# Tuning an antibody against a FeoA-like domain

The target was a ferrous iron transporter FeoA-like domain-containing protein from Gammaproteobacteria.

Target sequence: MKTQNITQAFPLAMASQGEWVKIDRVVGGKNLFKRLIAMGLIEETELQVLQRQKGNGIVVARGETRLALGIGMANKIMVVPIEEN

Starting antibody Fv, numbered sequentially along each chain: VH: DVQLQESGPSLVKPSQTLSLTCSVTGDSITSYTWSWIRKFPGNRLEYMGYVSYGRVLHYNPSLKSRISITRDTSKNQYYLDLNSVTTEDTATYYCANRSAQYWGQGTLVTVSA VL: DIVLTQSPATLSVTPGNSVSLSCRASQSVDLNLHWYQQKSHESPRLLIKYVSYSESGIPSRFSGSGSGTDFTLSINSVETEDFGMYFCQQSKTDPRTFGGGTKLEIK

This is the structural model for those sequences.
């Protein structure tokens, strides 16, 4: 049987500039979760990291929408890498 | 309109490999994270694993080493191989996207000598 | 694995009456709880995602509530097309797991 490598989800805050990622899950309490749903940041949402700021937040593109996320929020969004089509 | 269709054998002998195909129409398989889910007799549902862009994200630990999920983007298909089956692998097998918004029709696979 | 326990196992109801289906998780899943319907000879259909968010095309008589470990699917004024199996499913921790189901049947 061929052995396949397993890709582990990691915090959005750790994604590299220019990287395409997909939201795997969100970790956190009720208020954060509702806020992220309202922003469209849920499972299967594809994002591109546009800009990283040292010790601070991250700017991502969700389609044509740009979202600035603080590091606290970006640490609660777990992502996996994908390839841009 | 995304549509999924499972295909493969309905009867497999113990110790053989169960191989199923999921054919996807209406969208590219690169648009979603794809999974295999099975329903045992008695209504117990089990996620087997899921993949995105050819990356395996998760195999259920109960199936590790026996399971392989692969894809062929040119055919817009993804596949399940389950090695060394026993009668306890008898179930209806569904392909679905990971959020389970879209499901195939399901295919019953019986493992019997 | 997170175990989801659904109760009751079978629920008999006269059309027009309202029902509530329970799902209890062995540990907190926060809001990562979803509800599916499966009628005879059909594939499961997603009804409610993230506890309370209806999937497109789902009748308004279906609603969900709860958080943490205790969740409820409510069906107001049950219609004959609603009979079948109902499953809860959690997506917080892999492996994702389903409850054992509640069968909704005509009284």
């Amino acid at each position: 049987m061929k052995t396949q490598n397993i890709t582990q989800a990691f915090p959005l805050a750790m994604a590299s500039q220019g990287e395409w990622v997909k939201i795997d899950r969100v970790v956190g309490g009720k208020n954060l979760f509702k806020r992220l749903i309202a922003m469209g940041l849920i499972e299967e949402t594809e994002l591109q990291v546009l800009q990283r700021q040292k010790g601070n937040g991250i700017v991502v593109a969700r389609g044509e929408t740009r979202l600035a996320l603080g590091i606290g929020m970006a640490n609660k969004i777990m992502v996996v890498p994908i390839e841009e089509n | 309109d995304v549509q999924l269709q499972e295909s493969g054998p309905s009867l497999v002998k113990p110790s053989q490999t169960l191989s199923l195909t999921c054919s996807v129409t209406g969208d590219s398989i690169t648009s979603y994270t794809w999974s295999w889910i099975r329903k045992f007799p008695g209504n117990r549902l089990e996620y087997m694993g899921y993949v995105s862009y050819g990356r395996v994200l998760h195999y259920n630990p109960s199936l590790k080493s026996r399971i392989s999920i692969t894809r062929d983007t040119s055919k817009n298909q993804y596949y399940l191989d389950l090695n060394s089956v026993t009668t306890e692998d008898t179930a209806t097998y569904y392909c679905a996207n990971r959020s389970a918004q879209y499901w195939g029709q399901g295919t019953l696979v019986t493992v019997s000598a | 694995d997170i175990v989801l326990t659904q109760s009751p196992a079978t629920l008999s109801v006269t059309p027009g009456n309202s029902v509530s289906l329970s799902c209890r998780a062995s540990q907190s899943v926060d809001l990562n709880l979803h509800w599916y319907q499966q009628k005879s000879h059909e594939s499961p259909r997603l009804l409610i995602k993230y506890v309370s968010y209806s999937e497109s095309g789902i009748p308004s008589r279906f609603s969900g509530s709860g958080s943490g470990t205790d969740f409820t699917l409510s069906i107001n004024s049950v219609e004959t097309e609603d009979f079948g199996m109902y499953f809860c499913q959690q997506s917080k921790t892999d492996p994702r797991t389903f409850g054992g189901g509640t069968k909704l049947e005509i009284k």

All structures and binding effects described here came from computed models of the complex, not from measurements.

## Polar contacts and their neighbors

The first candidate carried VH T33N. The threonine had hydrogen-bonded to target K22 and E44, with its backbone also bonding to E44. Predicted affinity fell sharply, and the complex could not be modelled reliably. Asparagine is also polar, but its different shape probably did not suit this network.

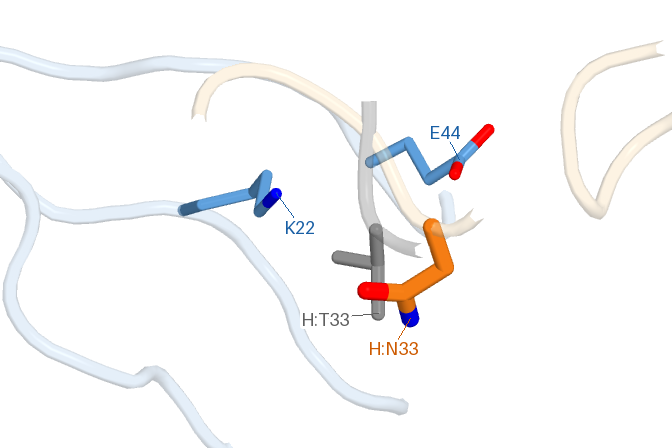
VH T33N near target K22 and E44, with the old side chain in gray, the new one in orange and target residues in blue. In every panel, a dashed line is a polar contact in that particular model; only those that persist from model to model count as bonds in the text.

VL D94A removed an aspartate that formed a salt bridge with target R25. This candidate ranked far lower, with no trustworthy binding mode. Alanine cannot pair with arginine, which suggests the charge pair helped anchor VL.

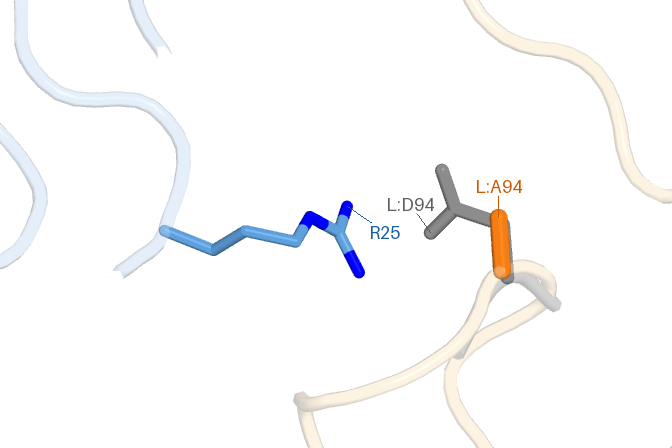
VL D94A, overlaid on the earlier design's pose, beside target R25.

Next came VH Y32R with VH R55Y. The tyrosine had grazed target K22 and E44, while the arginine rested against target T7 and P81. The pair came out behind in the prediction. Its placement was uncertain, and neither mutation could be singled out as the cause.

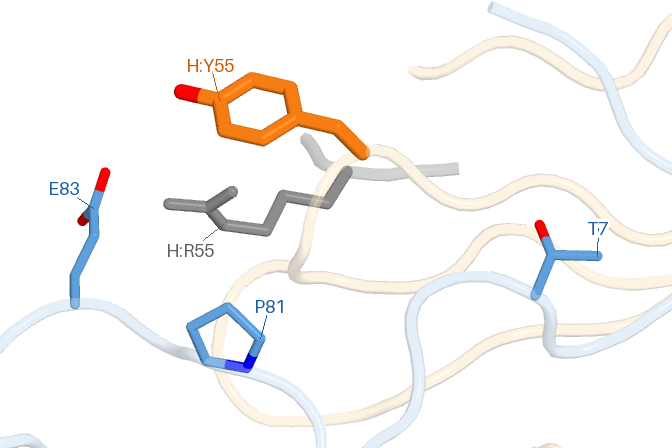
VH R55Y with target T7, P81 and E83.

## CDR-H3 and the acidic patch

VH R98K changed an arginine that packed against target D24 and E43 and formed salt bridges with both, as well as with E44. Predicted affinity rose, making this the best design so far. Lysine kept the D24 salt bridge and the E43 packing, and added a hydrogen bond to the D24 backbone. Its compact charged tip may have fitted better, despite dropping the other salt bridges.

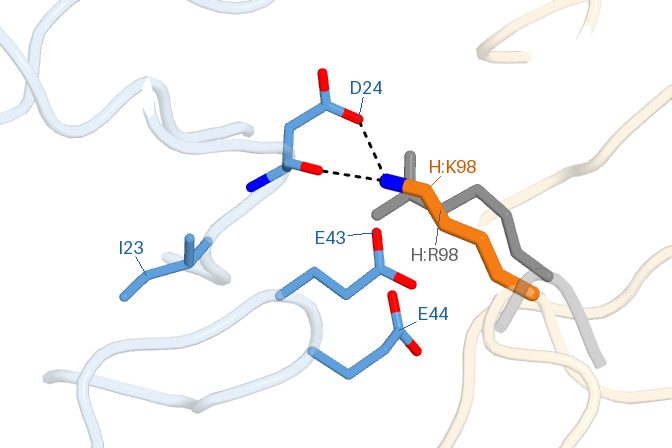
VH R98K among target I23, D24, E43 and E44.

VH K98S then replaced that lysine, the partner of target D24 and E43. The candidate was far inferior by the score and found no dependable pose. Serine likely lacked both the reach and the charge to engage these carboxylates.

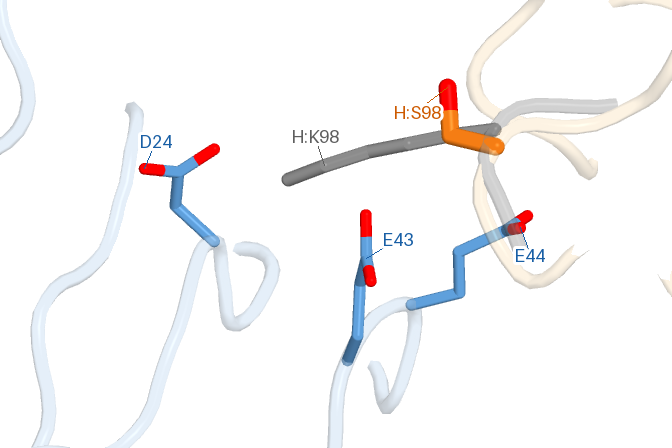
VH K98S with target D24, E43 and E44.

Another candidate combined VH K98Y, at the same acidic patch, with VL Y50N, where tyrosine had lain against target F33, I37 and I42. It ranked much lower, and its docking was unresolved. Losing the positive charge, the aromatic packing or both could have been responsible.

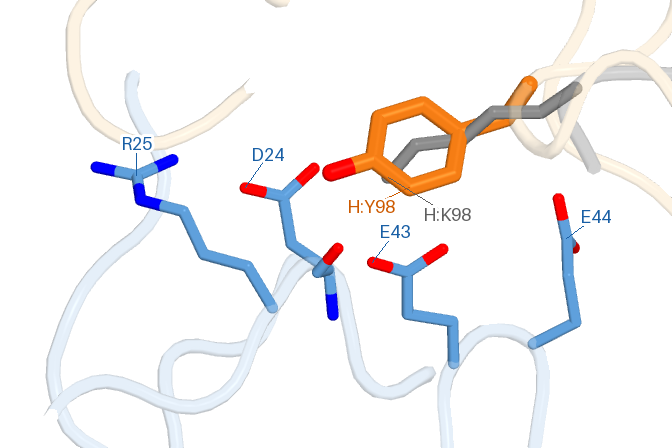
VH K98Y with target D24, R25, E43 and E44.

## Around CDR-L3, CDR-H2 and CDR-H3

VL K92E reversed the charge of a lysine that only brushed target R25. Predicted affinity fell steeply, leaving no credible model of the complex. An acid near an arginine might have seemed attractive, and the contacts did not explain the drop.

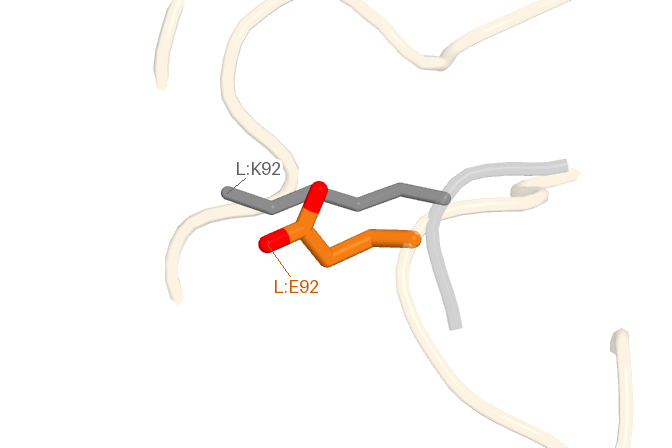
VL K92E, with no target residue close enough to be drawn.

VH L57I moved the branch point of a side chain nestled against target T7 and V80. The candidate came out behind in the prediction. Isoleucine contacted target Q4 instead, and VH R55 lost its packing against T7. Shape apparently mattered here as well as hydrophobicity.

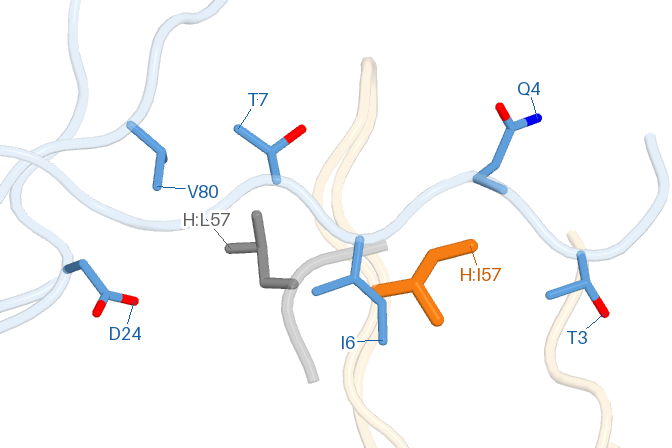
VH L57I with target Q4, I6, T7 and V80.

VH S99T added a methyl group to a serine in marginal contact with target E43. This ranked higher and became the best design so far. Threonine packed against E43, and neighboring VH K98 gained a salt bridge with target E44. The extra bulk may have filled a gap and settled the loop.

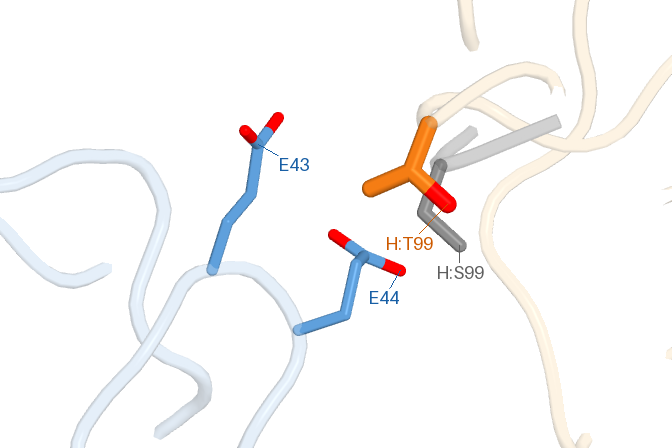
VH S99T beside target E43 and E44.

## The CDR-H2 face

VH V56L lengthened a valine that leaned on target I6 and shared a backbone hydrogen bond with target T7. Predicted affinity was essentially unchanged, so valine stayed. Leucine kept those contacts and reached target Q4. However, VH S52 lost its bond to target K22, and VH Y53 let go of target E46 and I82, perhaps cancelling the gain.

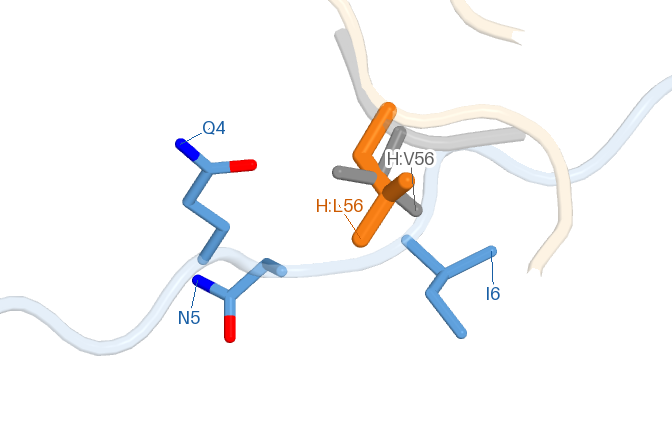
VH V56L along target Q4, N5 and I6.

VH S31P arrived together with VH Y53F. The serine had no consistent target contact, whereas the tyrosine packed against target K22 and I82 and hydrogen-bonded to E46. This candidate was inferior by the score. Proline's backbone bonded to K22, and phenylalanine lay against target I82 and E83 but had no hydroxyl for E46. VH T33 also lost its backbone bond to target E44, and VH K98 sat near the like-charged target R25. Either mutation may have disturbed the polar network.

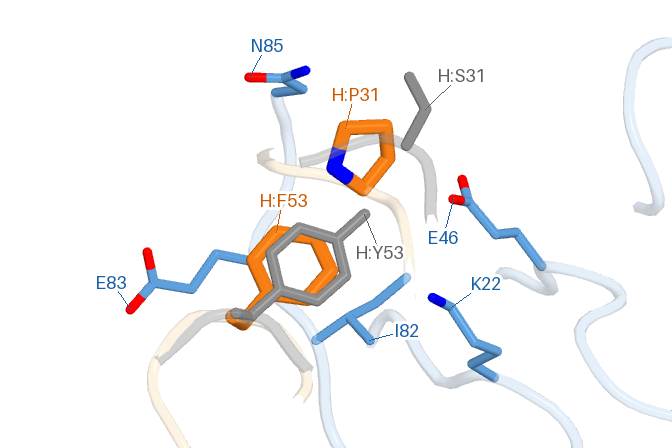
VH Y53F and S31P with target K22, E46, I82 and E83.

VH Y50K replaced a tyrosine lightly touching target D24 and R25. It finished far behind in the prediction, without a convincing bound arrangement. Lysine may have been repelled by R25, or the ring may have supported the surrounding loops.

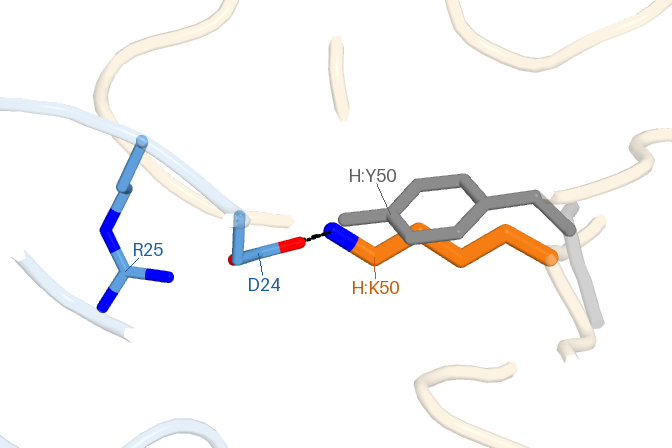
VH Y50K near target D24 and R25.

## CDR-L1 and the target's loop and helix

VL D30Y and VL L31M were tried together. The aspartate had packed against target G28, and the leucine against K30 and F33 in the target's helix. Predicted affinity rose, and both mutations entered the best design so far. Tyrosine covered target V27 as well as G28, while methionine kept leucine's partners. VL N32 gained a hydrogen bond to the target V26 backbone, and VL K92 packed against V27. A ring plausibly suited this nonpolar loop better than a carboxylate, though neither mutation was tested alone.

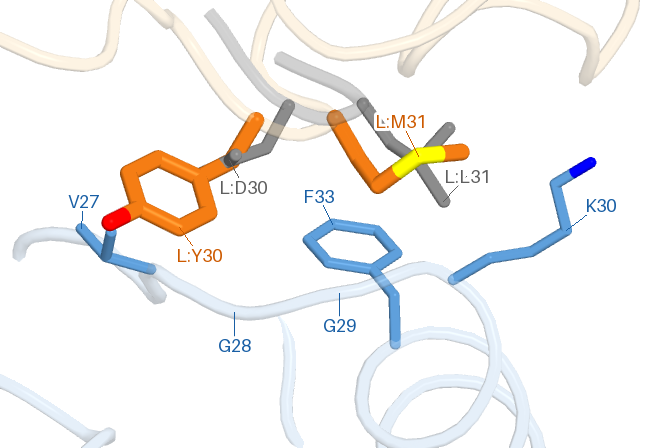
VL D30Y and L31M with target V27, G28, K30 and F33.

The following candidate paired VL N32L with VL Y53V. The asparagine had bonded to the target V26 backbone, and the tyrosine had rested on target I37. It ranked lower. Leucine traded the hydrogen bond for packing against target F33, valine scarcely reached I37, and VL K92 slipped off target V27. Any of these losses could have contributed.

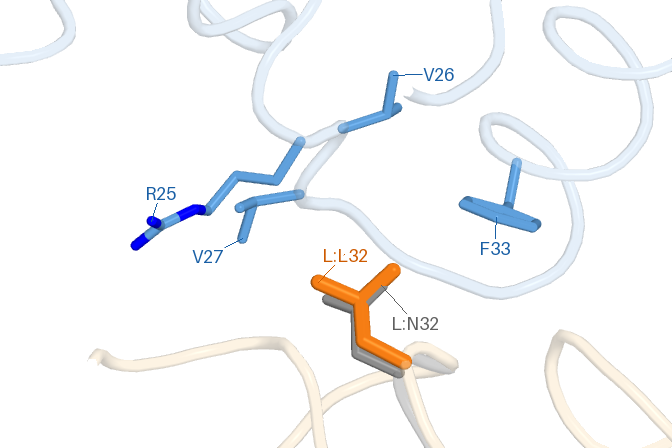
VL N32L with target R25, V26, V27 and F33.

## The VH rim and center

VH R55G removed a side chain that by then only skimmed target T7, P81 and E83. Predicted affinity fell. Glycine made no lasting contact, and VH Y53 lost its hold on target E46 and I82. Added backbone flexibility may have loosened CDR-H2.

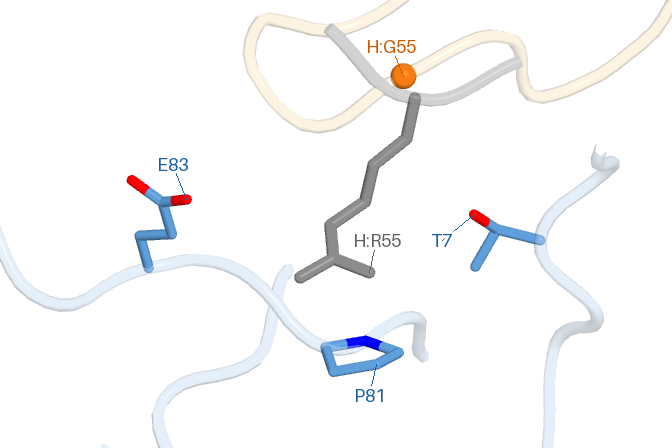
VH R55G with target T7, P81 and E83.

VH K98R restored the original arginine where lysine now formed salt bridges with target D24, E43 and E44 and bonded to the D24 backbone. The reversal was inferior by the score. Arginine made the same salt bridges but missed the backbone bond, and VL K92 lost its packing against target V27. As in the earlier comparison, lysine's advantage seemed to lie in fit, since the charges were the same.

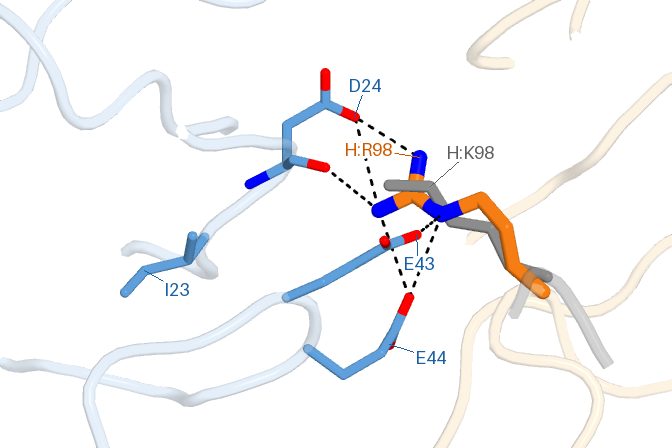
VH K98R among target I23, D24, E43 and E44.

## Side chains in CDR-L1 and CDR-L3

VL Y30F took the hydroxyl off the ring covering target V27 and G28. The ranking hardly moved, and tyrosine was retained. Phenylalanine packed against the same residues, suggesting that the ring did the work.

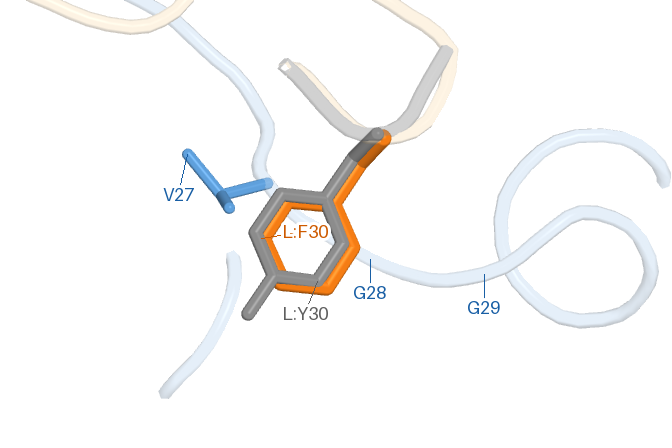
VL Y30F over target V27, G28 and G29.

VL S91G trimmed a serine in glancing contact with target R25 and E43. It came out level in the prediction and was not carried forward. Glycine still grazed R25, while VH Y59 gained packing against target Q4 and VL K92 lost its packing against target V27. The serine side chain probably contributed little.

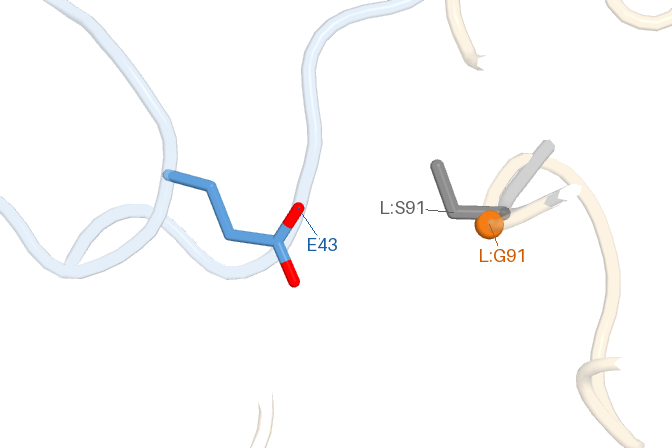
VL S91G near target E43.

## What this target wants

The best design overall carried VH R98K and S99T with VL D30Y and L31M. It ranked far higher than the starting antibody, and its interface was predicted with confidence.

Final sequence: VH: DVQLQESGPSLVKPSQTLSLTCSVTGDSITSYTWSWIRKFPGNRLEYMGYVSYGRVLHYNPSLKSRISITRDTSKNQYYLDLNSVTTEDTATYYCANKTAQYWGQGTLVTVSA VL: DIVLTQSPATLSVTPGNSVSLSCRASQSVYMNLHWYQQKSHESPRLLIKYVSYSESGIPSRFSGSGSGTDFTLSINSVETEDFGMYFCQQSKTDPRTFGGGTKLEIK

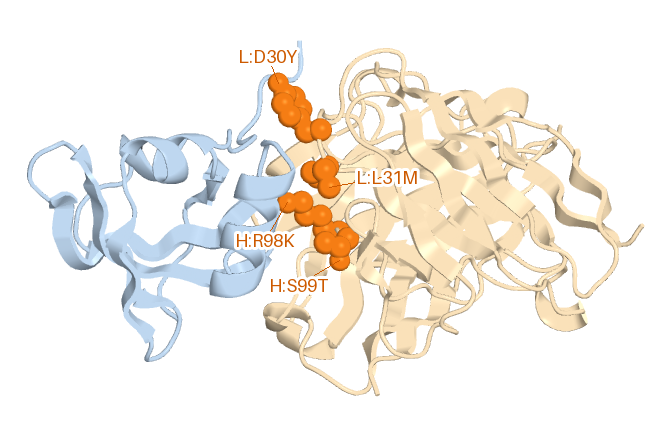
The final complex, with the target in pale blue, the binder in pale orange and side chains that differ from the start as orange spheres.

The predictions favored a positive charge against target D24, E43 and E44, best supplied by lysine at VH 98 with threonine beside it at VH 99. Around that center, they favored keeping VH T33 for hydrogen bonds to target K22 and E44, and the acidic VL D94 opposite target R25.

On one flank, the best models placed VH V56 and L57 against target I6, T7 and V80, with VH Y53 bonding to target E46. On the other, they placed an aromatic ring at VL 30 over target V27 and G28, and VL N32 against the target V26 backbone. VL M31, Y50 and Y53 covered the target's helix at F33 and I37. Support for several of these choices came only from paired mutations.

The predictions argued against removing the charge at VH 98 or VL 94, and against VH T33N, Y50K, R55G and L57I or VL K92E. Similar side chains were not always interchangeable, and even residues that hardly touched the target could be costly to change.